# Designing a minibinder for TsaE

The target is the tRNA threonylcarbamoyladenosine biosynthesis protein TsaE, from a candidate phylum of bacteria.

Target sequence: MSTDKTLQLSSASFEETEKLGEAIGRQLKGGEVIELTSDLGGGKTTFVRGLARGMGSSDKVASPTFTVSKQYTAGDLRLVHYDFYRLHDPGLLQYELAEFIDDSKIITVVEWADIVHDVLPANRFTLSIKSTGDTSRQITAHVPTSLAYLLSEVS

Starting binder: SREKRRAALSLWHTALDSFADVADDEEAAEFTDRVNIAYQENHNNLDKFVSEVLGIFEEFVAKHPDNPKAQEYRKKAREAYDRFKAQ

This is the structural model for those sequences.
Amino acid sequence: MSTDKTLQLSSASFEETEKLGEAIGRQLKGGEVIELTSDLGGGKTTFVRGLARGMGSSDKVASPTFTVSKQYTAGDLRLVHYDFYRLHDPGLLQYELAEFIDDSKIITVVEWADIVHDVLPANRFTLSIKSTGDTSRQITAHVPTSLAYLLSEVS
Amino acid sequence: SREKRRAALSLWHTALDSFADVADDEEAAEFTDRVNIAYQENHNNLDKFVSEVLGIFEEFVAKHPDNPKAQEYRKKAREAYDRFKAQ
């Protein structure tokens, strides 16, 4: 019996969005898959900056829209952040993504994932960010029961 | 092979990272588009894919001869290419 939880939150600022990411990042154990959706400029990179900091990374976080991916190290864990916006065919990346998803020391974050949908596990955390103002956002999290611990520090 | 594919992708990722870290937005977009076209057209022919990416990347590095990050990326790219050839 798998029931997804849906949590809706408001964020008034980029700082609040980053703090949400940080709270979730502290709970990451390795092996999690996170799907991010939003409008363009919706705060996805701000959220990922929080994730990386919550994991304990001191790496500088930047958008992977042009580079397709970025990686951040936090101790024995690695955060791999994909953005497929600029690609229409995943090609060889689908095999790389599948290997990373199966790696218990990697957290995989994907944006614009339609072209790799078949690679993504059903057991994934989905987070949607919608702009409601210049720096304000409505954030919706869909989380399987098995991943509910990711929200344990989120109020 | 898996190892050959991994090495080819490592080279491609290294090139993309170098463009983003070393170049301004306009140059980064140009070179990114060029290697992504090579990827989209040749991912079923790894030797051609790698050859095109390496050529585009060496052109890029030559435009940034005094940039220490570009030289770090060139070292990483050489390592990935060596792994590719060893397969």
């Amino acid at each position: 019996m798998s029931t997804d939880k849906t949590l809706q939150l408001s964020s008034a600022s980029f700082e609040e969005t980053e703090k949400l990411g940080e709270a979730i990042g502290r709970q990451l154990k390795g092996g999690e898959v996170i799907e991010l959706t939003s409008d363009l400029g919706g705060g996805k990179t701000t959220f990922v900056r929080g994730l990386a900091r919550g994991m304990g990374s001191s790496d500088k976080v930047a958008s992977p829209t042009f580079t397709v991916s970025k990686q951040y190290t936090a101790g024995d864990l690695r955060l791999v952040h994909y953005d497929f916006y600029r690609l229409h065919d995943p090609g060889l990346l689908q095999y790389e993504l599948a290997e990373f998803i199966d790696d218990s020391k990697i957290i995989t974050v994907v944006e614009w994932a339609d072209i790799v949908h078949d690679v993504l596990p059903a057991n994934r955390f989905t987070l949607s960010i919608k702009s409601t103002g210049d720096t304000s956002r409505q954030i919706t999290a869909h989380v399987p029961t098995s991943l509910a611990y990711l929200l344990s520090e989120v109020s | 092979s898996r190892e050959k594919r991994r090495a080819a992708l490592s080279l491609w990722h290294t090139a993309l990272d170098s463009f983003a870290d070393v170049a301004d937005d306009e140059e980064a977009a140009e070179f990114t588009d060029r290697v992504n076209i090579a990827y989209q057209e040749n991912h079923n022919n790894l030797d051609k894919f790698v050859s095109e990416v390496l050529g585009i990347f060496e052109e890029f590095v030559a435009k940034h001869p005094d940039n220490p990050k570009a030289q770090e990326y060139r070292k990483k790219a050489r390592e990935a290419y060596d792994r590719f050839k060893a397969q």

All structures and binding effects described here come from computer prediction, not laboratory measurement.

## Variant 1

Problem: To begin simply, what does R5L+L9F, in the binder's first helix, do to predicted affinity?

Solution: It reduces it greatly. Arg5 forms a salt bridge with target Glu99 and lies against Leu92 and Tyr95, while binder Leu9 meets target Leu92 and Glu96. The variant cannot be placed reliably, so lost charge and added bulk are only possible causes. The starting design remains the template, the best design so far, on which each variant is built.

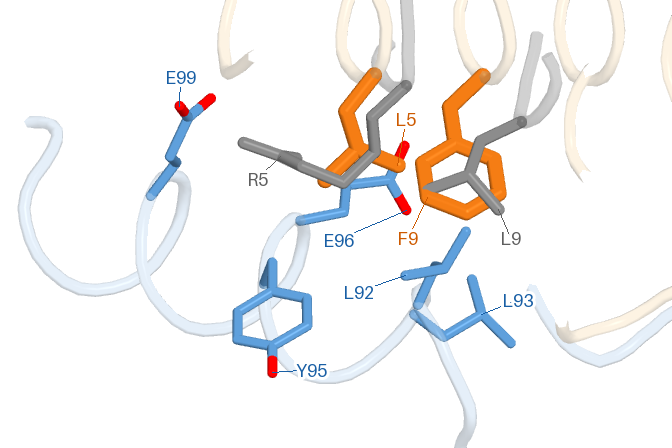
R5L+L9F near target Leu92, Tyr95, Glu96 and Glu99, with old side chains gray, new ones orange and target residues blue. These views use one predicted model apiece and draw its polar contacts as dashes; some don't hold up in repeat predictions, and the text doesn't count them.

## Variant 2

Problem: If R5K+R6I were made, would the modelled grip on the target loosen?

Solution: Yes, it would. Both first-helix arginines pair with target Glu99. Lysine keeps the charge but has a shorter reach, and isoleucine cannot form a salt bridge. A weakened charge pairing is plausible, though the variant's position is uncertain. The template stays.

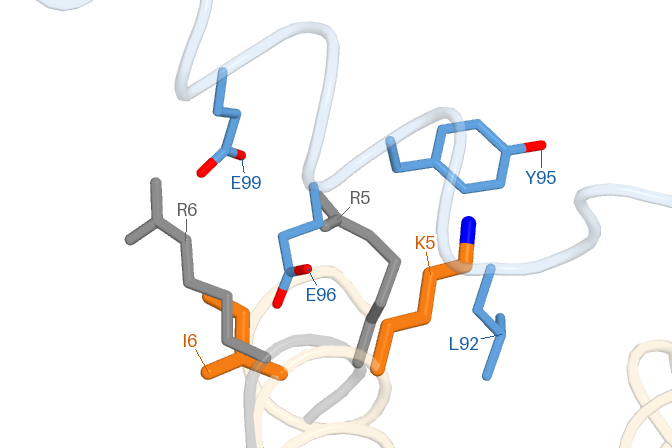
R5K+R6I near target Tyr95 and Glu99.

## Variant 3

Problem: True or false: relative to the template, R5Y+H43L is predicted to favor binding.

Solution: False; it is predicted to disfavor binding. Tyrosine removes the charge facing target Glu99, and leucine replaces a loop histidine that rests on target Gly91 and Leu92. No dependable pose emerges to show which matters, and neither is kept.

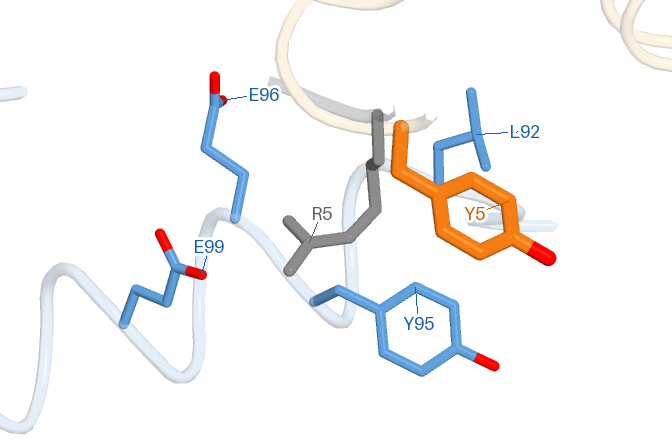
R5Y near target Leu92, Tyr95 and Glu99.

## Variant 4

Problem: What does Y39L+Q40T, in the second helix, do to predicted affinity?

Solution: It raises it. Tyr39 hydrogen-bonds to the target backbone at Pro90, Leu92 and Leu93, whereas Leu39 nestles among target Leu87, Leu92 and Leu93. Thr40 gives up glutamine's hydrogen bonds to target His88 and Asp89 but touches Asp89. A good hydrophobic fit may outweigh the lost polar bonds. Both substitutions enter the template.

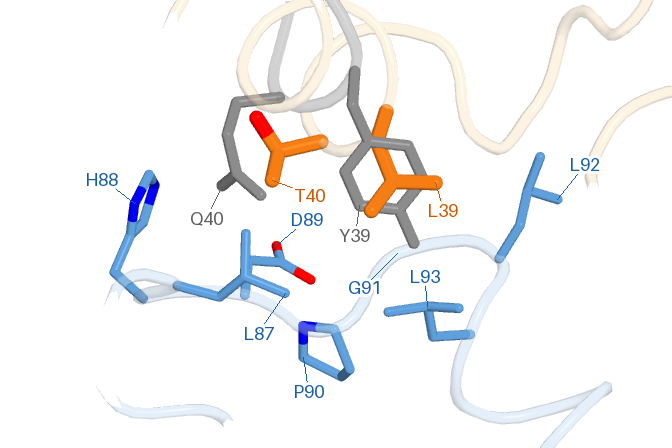
Y39L+Q40T beside the target segment from Leu87 to Leu93.

## Variant 5

Problem: Would L9F+L16Y loosen the modelled grip?

Solution: Yes, greatly. In the first helix, Leu9 lies against target Leu92 and Glu96, and Leu16 against target Thr67 and Val68. Aromatic rings may crowd these sites, but the variant has no trustworthy placement to confirm this. The template stays.

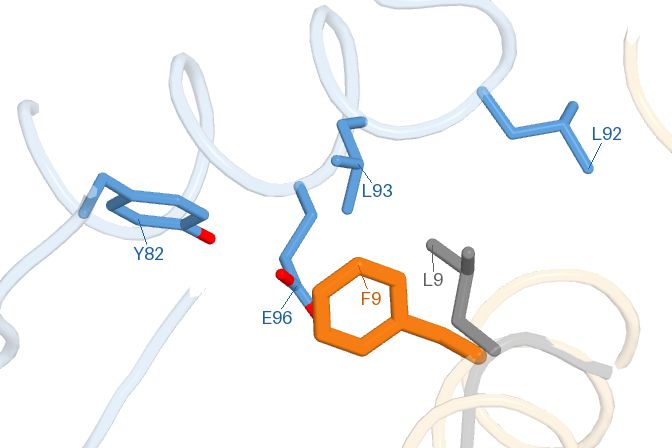
L9F, with the variant laid onto the earlier design's pose, near target Leu92, Leu93 and Glu96.

## Variant 6

Problem: True or false: R2K+L9M+L39Y is expected to favor binding.

Solution: False; weaker binding is expected. Lys2, near the start of the first helix, only grazes target Glu99, which arginine leans on. Met9 keeps target Leu92 but trades Glu96 for Leu93. Tyr39 regains its backbone hydrogen bonds and loses target Leu87. This fits a preference for leucine at 39, although any of the three could be responsible. None is kept.

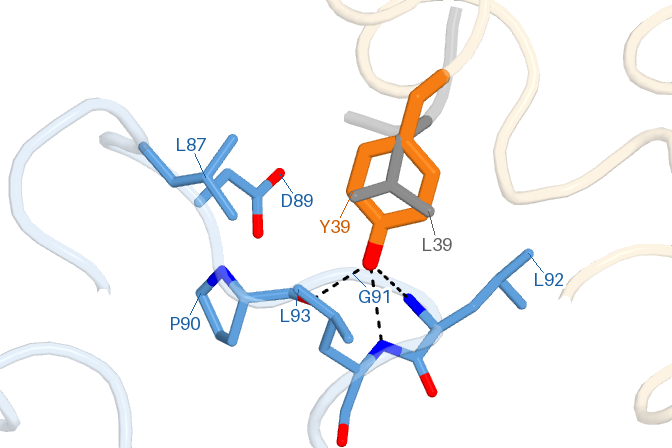
L39Y near target Leu87, Pro90, Leu92 and Leu93.

## Variant 7

Problem: How does D17T+A20L+L39R affect predicted affinity?

Solution: It reduces it sharply. Asp17 and Ala20, in the first helix, merely brush target Thr67, but Leu39 sits among the target's leucines. Burying a charge there would probably be costly, though the variant's pose is too uncertain to tell. The template stays.

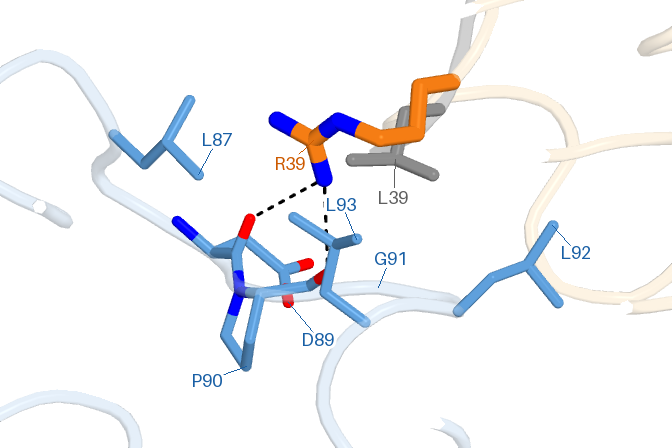
L39R near target Leu87, Leu92 and Leu93.

## Variant 8

Problem: If A38V+K48L+L54R were made, would the modelled grip loosen?

Solution: No, it would tighten. Position 38 in the second helix and positions 48 and 54 in the third make no consistent contact with the target, before or after. Contacts therefore do not explain the gain, which might come from the binder's own fold. All three join the template.

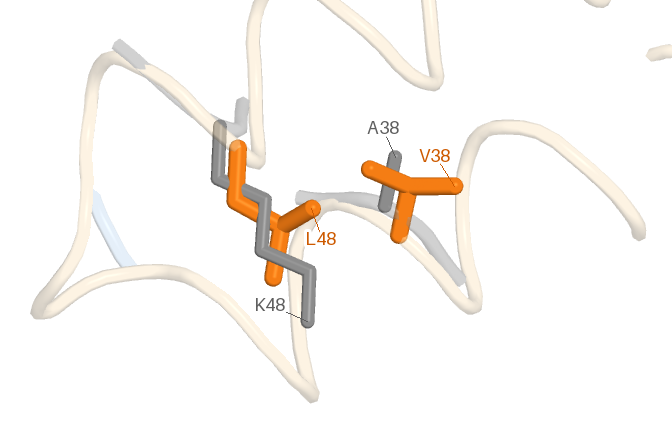
A38V+K48L, with no target residue close enough to be drawn.

## Variant 9

Problem: True or false: W12Y+D24P is predicted to favor binding.

Solution: True. In the first helix, Trp12 touches target Val68 and Leu93, while the smaller Tyr12 keeps only Leu93. Position 24 lies in a loop and has no lasting target contact as either residue. Tyrosine may fit more comfortably, or proline may stiffen the loop; the contacts do not settle it. Both are carried forward.

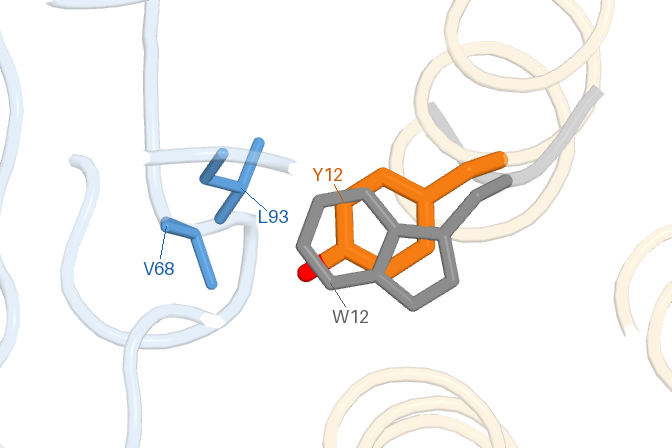
W12Y near target Val68 and Leu93.

## Variant 10

Problem: What happens to predicted affinity with D17Y+F49V?

Solution: It falls. Tyr17 rests on target Thr67, which aspartate only skims, and Val49 in the third helix still reaches target Leu92. Elsewhere, binder Leu39 loses target Leu87 and binder Thr40 loses target His88. Shrinking Phe49 may remove support for the second helix. The template stays.

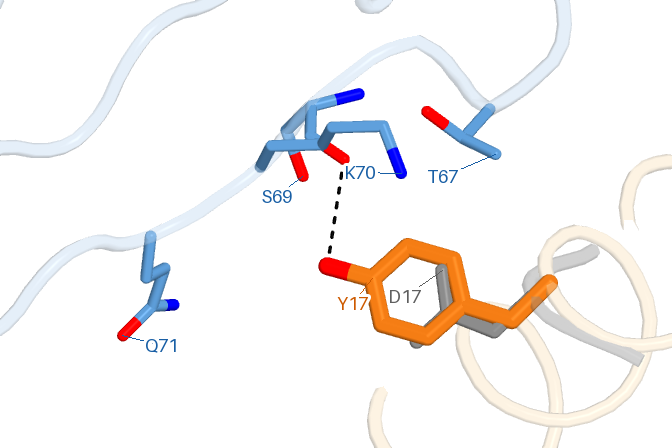
D17Y near target Thr67 and Lys70.

## Variant 11

Problem: Would L16I+N36Y loosen the modelled grip?

Solution: Yes, by a wide margin. Ile16 keeps target Thr67 but loses Val68. In the second helix, Asn36 touches target Leu87; Tyr36 also reaches Val68 and Arg86 and hydrogen-bonds to the Phe66 backbone. Added contacts need not mean a better fit: the ring may crowd these target loops, or branched isoleucine may suit the site poorly. Neither is kept.

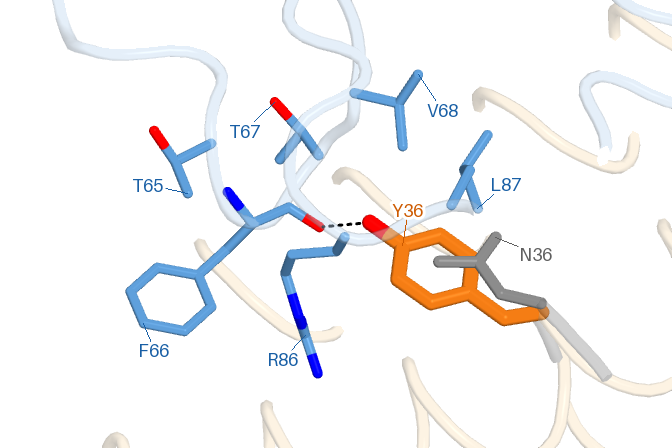
N36Y near target Phe66, Val68, Arg86 and Leu87.

## Variant 12

Problem: True or false: Y12F+T40S is expected to favor binding.

Solution: False; predicted binding is about the same. Phe12 meets target Leu93 as tyrosine does, suggesting that the hydroxyl is dispensable. Ser40 keeps target Asp89 but loses His88, while binder Leu39 picks up target Pro90 and Gly91, perhaps in compensation. The template stays.

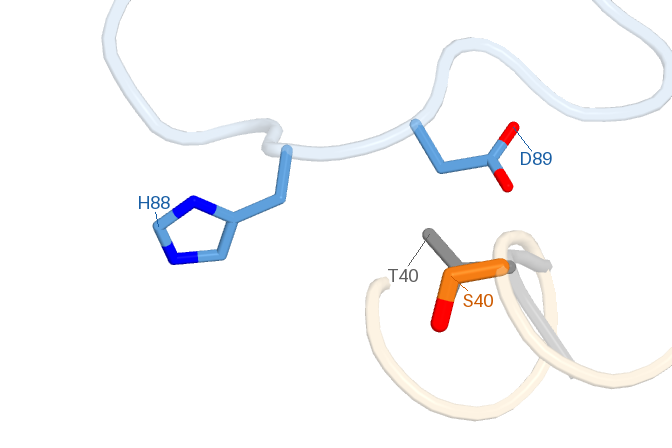
T40S near target His88 and Asp89.

## Variant 13

Problem: What does R2N+D25M do to predicted affinity?

Solution: It leaves it essentially alone. Asn2 hardly reaches target Glu99, whereas Met25, in the second helix, turns a glancing contact with target Phe66 into a firmer one. Binder Thr40 also loses target His88. These changes may cancel or may each matter little. The template is unchanged.

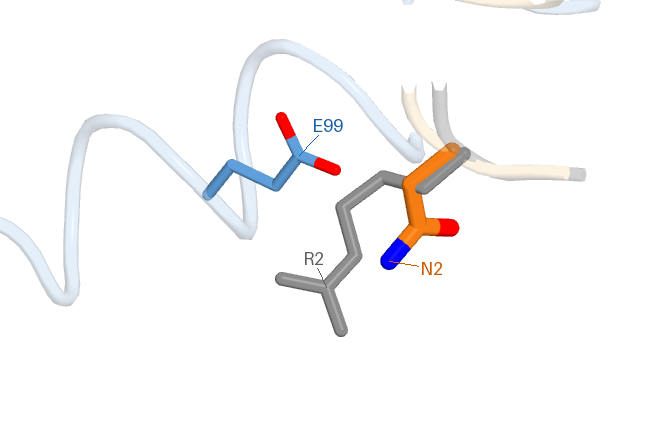
R2N near target Glu99.

## Variant 14

Problem: If L46F+F49K were made, would the modelled grip loosen?

Solution: Yes, severely. Both third-helix residues cover target Leu92. Phenylalanine adds bulk and lysine brings a charge into this hydrophobic cluster. Either could disrupt it, but the variant cannot be positioned with confidence. Neither is kept.

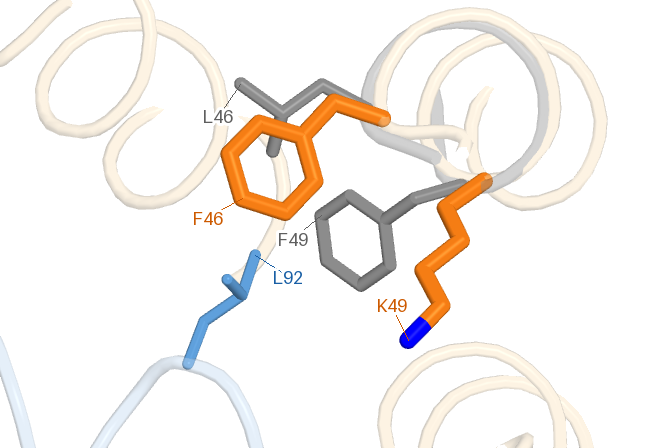
L46F+F49K near target Leu92.

## Variant 15

Problem: True or false: A29G+T40Q, in the second helix, is predicted to favor binding.

Solution: True. Thr40 simply touches target His88 and Asp89. The longer Gln40 also reaches Leu87 and hydrogen-bonds to the His88 side chain and to the backbone of His88 and Asp89. Gly29 loses alanine's faint contact with target Phe66 and still brushes Arg86. Restoring glutamine is the likelier source of the gain, which suggests that Leu39 drove the improvement in variant 4, though neither was tested alone. Both substitutions enter the template.

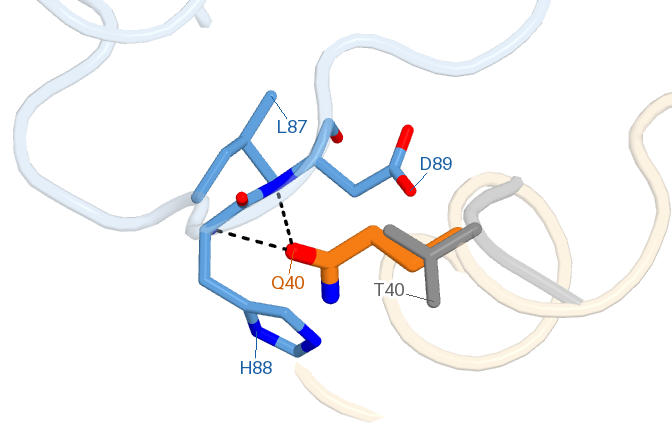
T40Q near target Leu87, His88 and Asp89.

## Variant 16

Problem: How does R5A+Y12L affect predicted affinity?

Solution: It reduces it greatly. Ala5 loses both the salt bridge to target Glu99 and the contact with Tyr95, while Leu12 still meets target Leu93. Binder His43 loses a hydrogen bond to target Asp89, although it gains Leu92 and binder Leu39 gains target Gly91. The missing arginine is a likely cause, but the missing ring may contribute. The template stays.

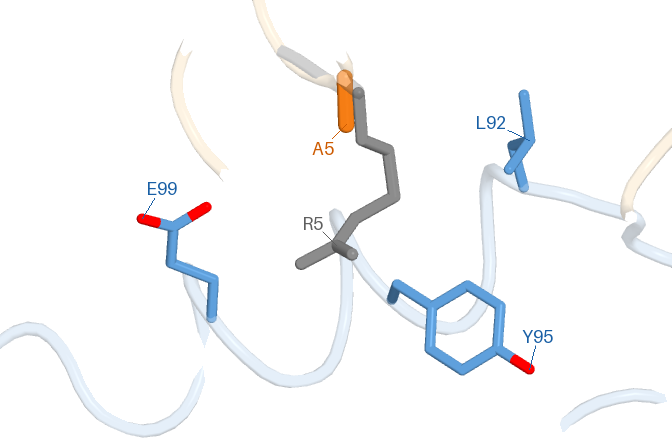
R5A near target Tyr95 and Glu99.

## Variant 17

Problem: Would R5Y+Y12W loosen the modelled grip?

Solution: Yes, greatly. Tyr5 keeps target Tyr95 and hydrogen-bonds to Glu99, but cannot form a salt bridge. Trp12 keeps target Leu93 and regains Val68. A neutral hydrogen bond may be a poor replacement for the charge pair, and tryptophan may also fit less well. Neither is kept.

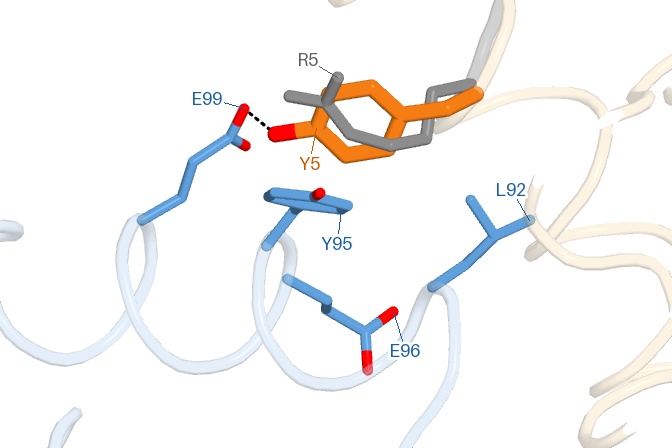
R5Y near target Tyr95 and Glu99.

## What the target wants

The best design is variant 15, which carries W12Y+D24P+A29G+A38V+Y39L+K48L+L54R. It has a confidently modelled interface and is predicted to bind far better than the starting design.

Final binder: SREKRRAALSLYHTALDSFADVAPDEEAGEFTDRVNIVLQENHNNLDLFVSEVRGIFEEFVAKHPDNPKAQEYRKKAREAYDRFKAQ

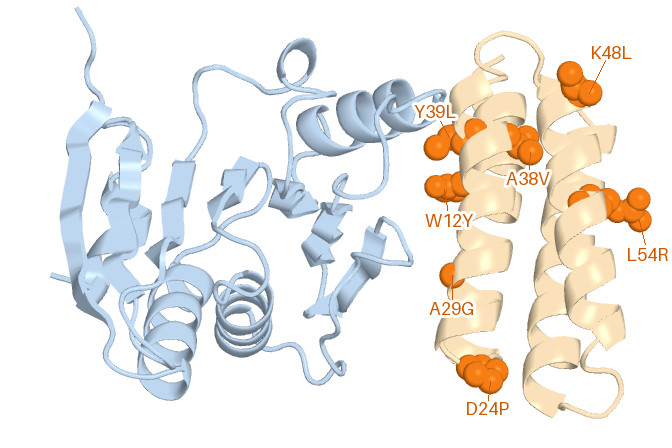
The final complex, with the target pale blue, the binder pale orange and side chains that differ from the start as orange spheres.

The predictions favor a hydrophobic center around target Leu87, Leu92 and Leu93. Binder Leu9, Leu46 and Phe49 cover target Leu92, while Leu39 and a medium-sized ring at 12, tyrosine or perhaps phenylalanine, meet target Leu93. Binder Leu16 extends this surface to target Thr67 and Val68.

Around that center, they favor matched polar partners. Binder Arg2, Arg5 and Arg6 pair with target Glu99, and every variant replacing Arg5 fares worse, whereas Arg2 seems more negotiable. Binder Gln40 and His43 hydrogen-bond to the target's His88–Asp89 loop, binder His13 bonds to target Glu96, and binder Asp33 pairs with target Arg86.

The predictions disfavor variants with charges at binder positions 39 or 49, or with aromatic rings at 9, 16, 36 or 46. Because substitutions were always tested together, these preferences are inferences. Positions away from the target also deserve attention, since changing only such residues improved predicted binding.